Designing a minibinder against an RCK N-terminal domain-containing protein

The target is an RCK N-terminal domain-containing protein from a Chloroflexota bacterium, and the sequence used here may be just one domain of it.

Target sequence: MKITIIGINEITEHVLRYIEDICENIVMYDTEISADLKNKYKSKNNITIIEHNDIEKDLFSISDKAERLLILTKDDVKNIFFYYKIRNYNNDLKLLVLINDFSLYEIYFEKQINVINQINLEKENLLTKLNL

The site is mostly helical, with aliphatic and aromatic side chains accompanied by charged ones. Facing it is a helical minibinder of 94 residues.

Starting binder sequence: MSEDDLFLKSLAFVLYFIKELKESGRITRRQAERLFKHGPESIFSNFKDLLGEKAEELYREVLEEGREMGMSEEEVVKELIKVLRLVIEKKARQ

On the target, one stretch presents V77, I80, F81 and Y84, and another presents L104, I107 and Y108. The target's charged residues here include E56, D75, D101 and K111. All structures and binding effects described below are predicted by computer rather than measured at the bench. Every mutation is in the binder, and each variant is built from and compared with the baseline, meaning the best design so far.

1. Is K9L likely to strengthen binding? Result: No, it is predicted to weaken it. In helix 1 of the binder, K9 rests against the target's Y84. Leucine might seem a natural partner for an aromatic ring, but lysine also offers a run of hydrocarbon, with longer reach and a tip that is comfortable in water. The variant has no reliable modelled pose, so the cause of the loss is uncertain. The baseline stays.

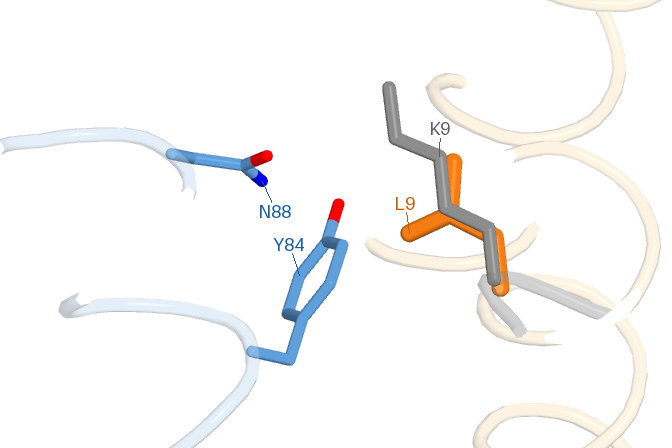
K9L is overlaid on the earlier design's pose, with the old side chain in gray, the new one in orange and target residues Y84 and N88 in blue. The close-ups each come from a single predicted structure, whose polar contacts are dashed; some don't hold up in repeat predictions, and the text doesn't count them.

2. Does the F7Y variant bind the target less or more avidly than the baseline? Result: Less avidly, by prediction. The binder's F7, in helix 1, lies against target I107 and K111. Tyrosine keeps the ring and adds a hydroxyl, which can be costly to bury without a hydrogen-bond partner. That explanation is an inference, since the variant cannot be placed with confidence. F7 is kept.

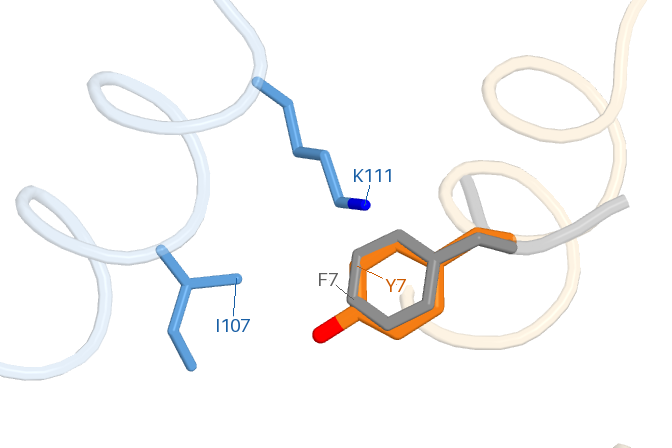
F7Y is shown with target residues I107 and K111.

3. Tell me, does L58E hurt binding to the target? Result: Yes, predicted binding suffers. From helix 3, the binder's L58 meets the rings of target F81 and Y84, whereas the glutamate variant finds no dependable pose. A carboxylate is probably a poor substitute for leucine against this aromatic surface, and the mutation is dropped.

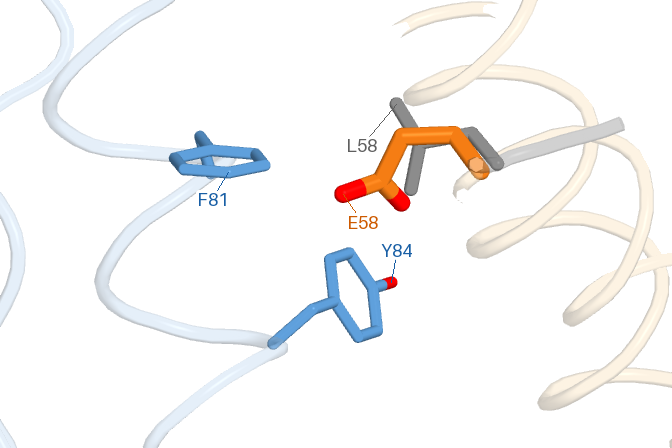
L58E is shown with target residues F81 and Y84.

4. Is binding preserved, improved or reduced following K54E, L58D and L86F together? Result: Reduced, in the prediction. In helix 3 of the baseline, K54 forms a salt bridge with target E56 and leans on target F81, while L58 touches target F81 and Y84. In helix 4, L86 meets target I107. The variant's contacts are uncertain. Repulsion from target E56 and a charge beside the rings are both plausible costs, but neither can be separated from the larger side chain at 86. None of the three is kept.

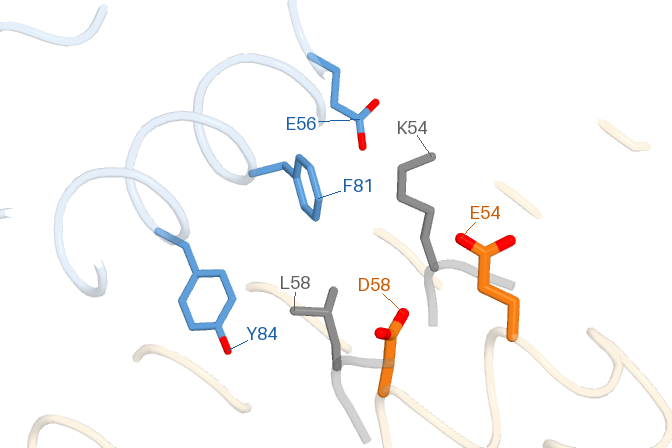
K54E and L58D are overlaid on the earlier design's pose, near target E56, F81 and Y84.

5. Is F7Q likely to strengthen binding? Result: No, it is expected to weaken it. Glutamine replaces the helix 1 ring that covers target I107 and K111, and no clear binding arrangement emerges. Taken with the tyrosine variant, this suggests that binder position 7 prefers a wholly nonpolar side chain. The baseline is unchanged.

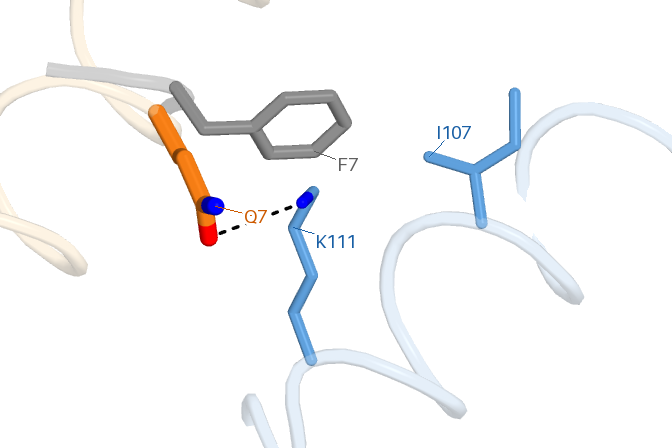
F7Q is shown beside target I107 and K111.

6. Does a variant carrying K54F, L86Y and K91N bind less or more avidly than the baseline? Result: Less avidly, as computed. It removes the positive partners of target E56 and D101, namely binder K54 in helix 3 and K91 in helix 4. It also enlarges the residue that meets target I107. Lost charge pairing is a reasonable suspect, but with simultaneous mutations and no trustworthy pose, the blame cannot be assigned. All three are set aside.

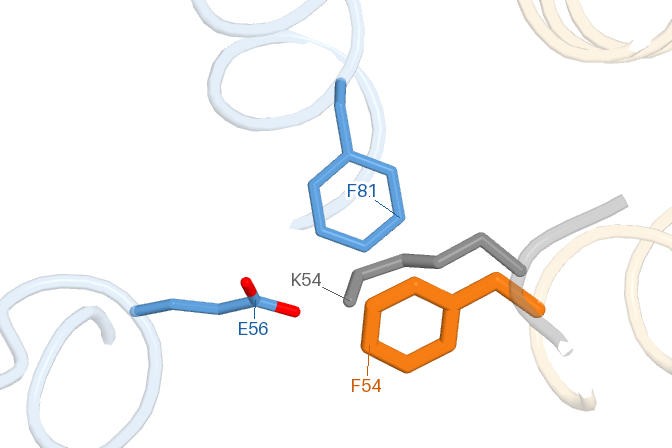
K54F is overlaid on the earlier design's pose, near target E56 and F81.

7. Tell me, does A12I hurt binding? Result: No, it is predicted to help greatly. The binder's A12, in helix 1, only grazes target I80 and Y108. Isoleucine reaches farther and settles against target I80 and F81. Its branched hydrocarbon probably fills space that a lone methyl leaves open, shielding more nonpolar surface from water. This variant becomes the baseline.

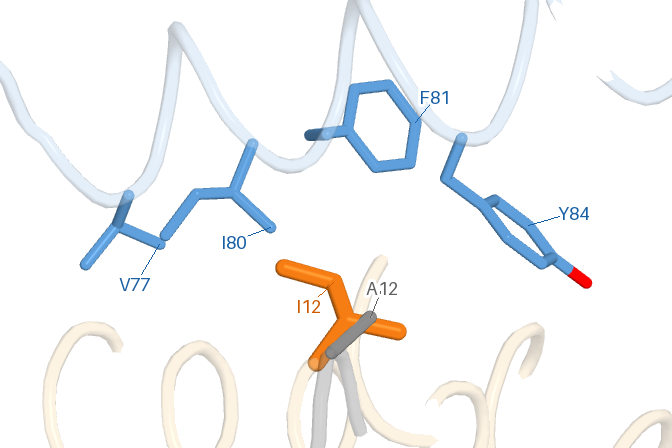
A12I is shown with target V77, I80, F81 and Y84.

8. Is binding preserved, improved or reduced following K9L, I12V and K54R? Result: Improved, by prediction. In helix 1, L9 keeps the contact that lysine makes with target Y84. V12 trades isoleucine's packing against target I80 and F81 for light contact with those residues and with target Y84 and Y108. In helix 3, R54 retains both the salt bridge to target E56 and the contact with target F81. These contacts do not explain the gain, and no single mutation can claim it. K9L is unfavorable alone in the starting design, so either its effect depends on context or its companions outweigh it. All three enter the baseline.

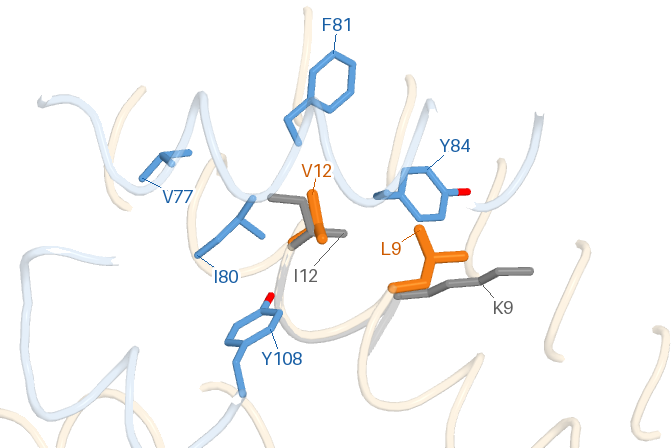
I12V and K9L are shown with target V77, I80, F81, Y84 and Y108.

9. Is L11F likely to strengthen binding? Result: No, it is predicted to weaken it sharply. The binder's L11, in helix 1, sits against target Y108, and with phenylalanine there the complex has no convincing pose. Two rings pair well only when space and angle allow, and this spot may suit the shape of leucine better. L11 stays.

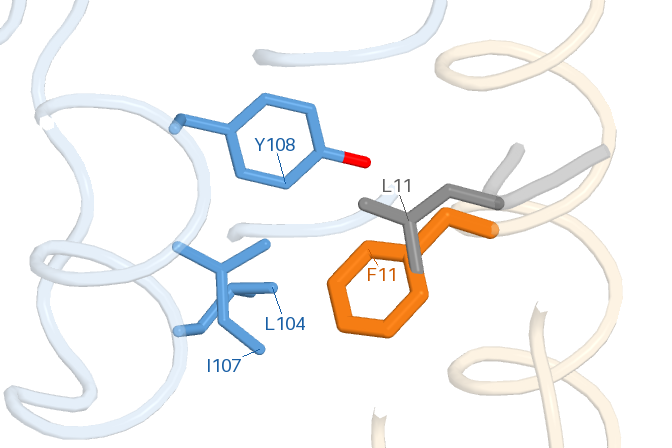
L11F is shown with target L104, I107 and Y108.

10. Does the L8Q variant bind less or more avidly than the baseline? Result: Less avidly, as modelled. From helix 1, L8 touches target Y108, K111 and I113, while glutamine keeps only the contact with I113. The polar amide seems unable to replace leucine against the tyrosine ring and the hydrocarbon stem of the lysine. L8 is retained.

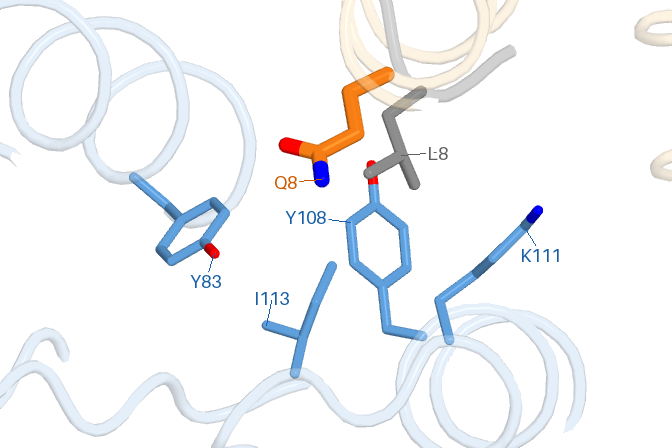
L8Q is shown with target Y83, Y108, K111 and I113.

11. What about V12A: does it hurt binding? Result: Yes, predicted binding suffers badly. Valine only brushes target I80, F81, Y84 and Y108, yet trimming it to alanine leaves the binder without a reliable pose. This agrees with the gain from A12I: this helix 1 position appears to need more nonpolar bulk than a methyl supplies. The baseline keeps V12.

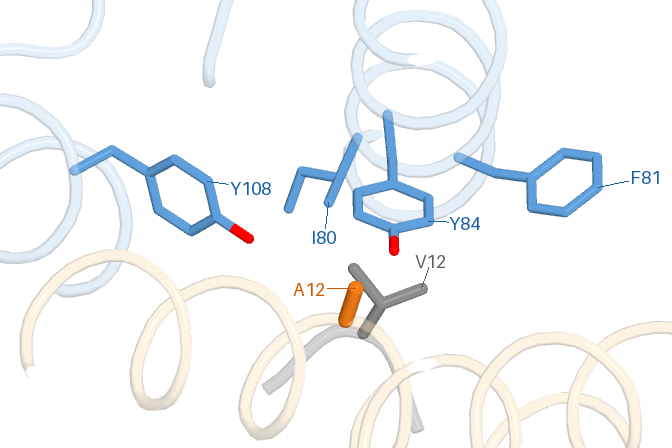
V12A is shown with target I80, F81, Y84 and Y108.

12. Is binding preserved, improved or reduced following L9H? Result: Greatly reduced, in the prediction. The binder's L9 lies against target Y84, and where the histidine would sit is unresolved. Both lysine and leucine can offer that ring a flexible aliphatic surface, which a rigid, polar imidazole may fail to match. L9 remains.

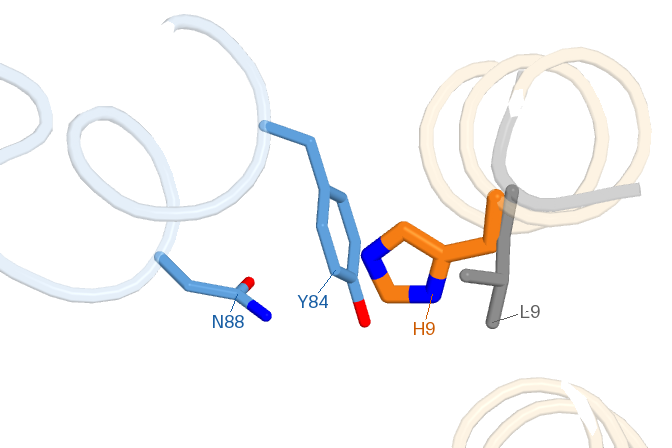
L9H is shown beside target Y84 and N88.

13. Is V62I likely to strengthen binding? Result: No, computed binding is much weaker. Neither valine nor isoleucine at this helix 3 position makes a lasting contact with the target, so the contacts offer no explanation. The extra carbon might disturb the binder's own packing, but that is conjecture. The mutation is dropped.

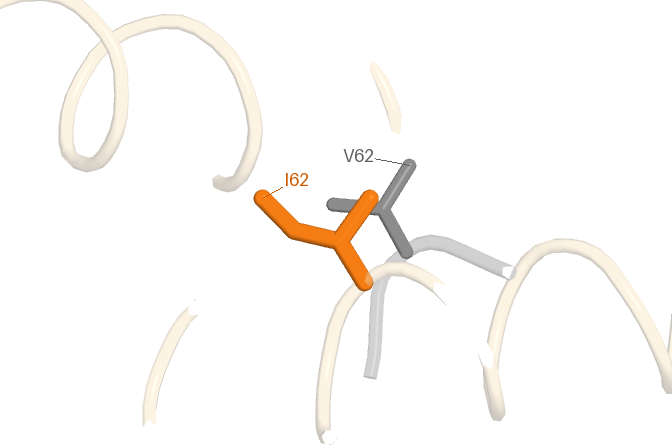
V62I is shown with no target residue near enough to be drawn.

14. Does the R54E variant bind less or more avidly than the baseline? Result: Far less avidly, by prediction. In helix 3, R54 pairs with target E56 and lies against target F81, while the glutamate variant has no settled pose. Reversing the charge probably turns attraction into repulsion. Here the mutation stands alone, so it makes a better case for a positive residue at 54 than the earlier combinations do. R54 stays.

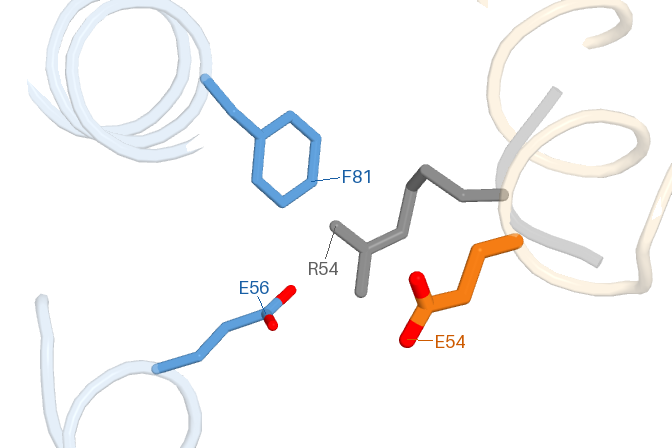
R54E is shown with target E56 and F81.

15. Tell me, do D4K, L15Y and L58Y together hurt binding? Result: Yes, modelled binding suffers heavily. In helix 1 of the baseline, D4 forms a salt bridge with target K111, and L15 nestles against target V77, I80 and L104. In helix 3, L58 now only skims target F81 and Y84. The variant cannot be positioned reliably. Like charges facing each other, or crowding by either tyrosine, could be responsible, and none of the mutations goes forward.

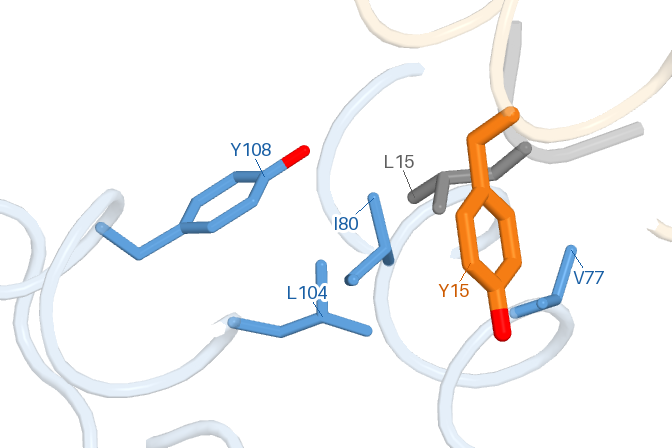
L15Y is overlaid on the earlier design's pose, near target V77, I80, L104 and Y108.

16. Is binding preserved, improved or reduced following D4E, L11V and K90H? Result: Greatly reduced, as computed. Glutamate lengthens the acid that pairs with target K111, and valine shortens the side chain that reaches target Y108. Histidine, usually uncharged, replaces a helix 4 lysine that touches target S103 and I107 and forms a salt bridge with target E106. Any of these could matter, and there is no dependable pose to help decide. The baseline holds.

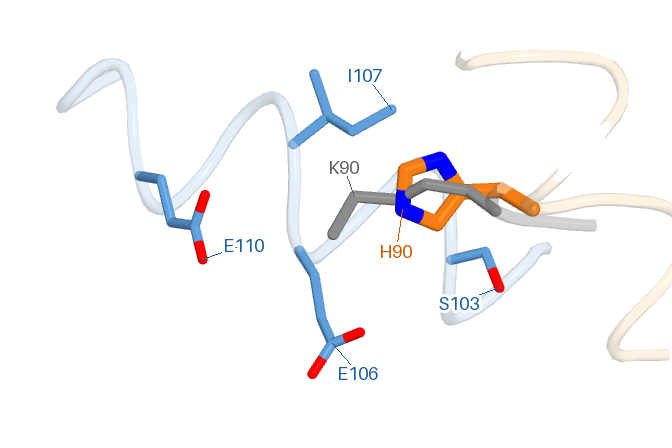
K90H is shown with target S103, E106, I107 and E110.

17. Is D4Y likely to strengthen binding? Result: No, it is expected to weaken it severely. Tyrosine cannot reproduce the salt bridge from D4, early in helix 1, to target K111, and the variant's placement is uncertain. The lost charge, the added bulk or both may be the cause. D4 is kept.

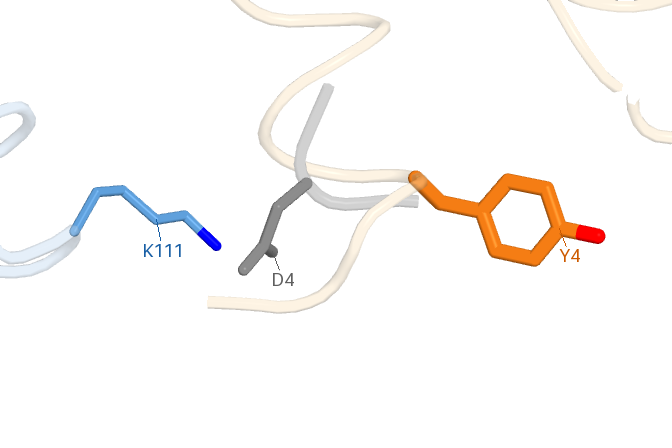
D4Y is overlaid on the earlier design's pose, beside target K111.

18. Does the L15A variant bind less or more avidly than the baseline? Result: More avidly, by prediction. In helix 1, leucine touches target V77, I80 and L104, whereas alanine reaches only V77. Elsewhere, however, binder L11 gains packing against target I107, V12 against target I80, and L58 against target F81. In exchange, binder L8 loses its contact with target K111, and binder E61 its hydrogen bond to target Y84. The smaller residue may let neighboring nonpolar side chains seat more closely. A15 is carried forward.

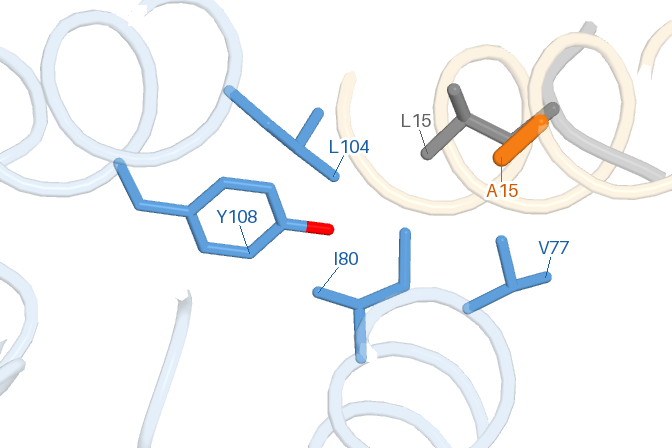
L15A is shown with target V77, I80, L104 and Y108.

This last variant is the best design overall. It differs from the start by K9L, A12V, L15A and K54R, its predicted binding is far better, and its interface is modelled with confidence.

Final binder sequence: MSEDDLFLLSLVFVAYFIKELKESGRITRRQAERLFKHGPESIFSNFKDLLGERAEELYREVLEEGREMGMSEEEVVKELIKVLRLVIEKKARQ

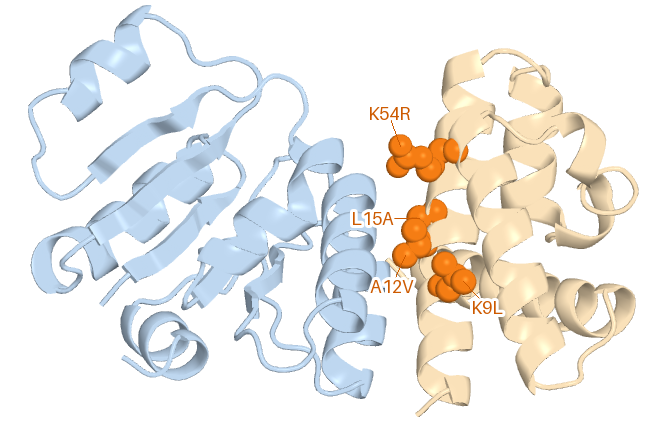
The whole final complex is shown with the target in pale blue, the binder in pale orange and the side chains that differ from the start as orange spheres.

So what does this target want from a binder? The predictions favor a nonpolar face on helix 1 with carefully matched sizes. Binder position 12 does best with a branched residue, valine or isoleucine, against target I80 and F81, while position 15 does better with alanine than leucine beside target V77. Binder F7, L8 and L11 cover the patch around target I107 and Y108, and binder L58 meets target F81. Binder L9 meets target Y84, although leucine has no demonstrated advantage over lysine there.

Around that face, the predictions favor complementary charges: aspartate at binder position 4 for target K111, and arginine or lysine at 54 for target E56. The final model also pairs binder K19 with target D75, K90 with target E106 and E110, and K91 with target D101. It sets binder Y16 against target V77 and F81, and L86 against target I107. None of these five binder positions is tested alone.

The predictions argue against polar groups at binder positions 7 and 8, histidine at 9, phenylalanine at 11, alanine at 12, tyrosine at 4 and acids at 54 or 58. They also caution that a mild change with no steady target contact, such as V62I, can be costly.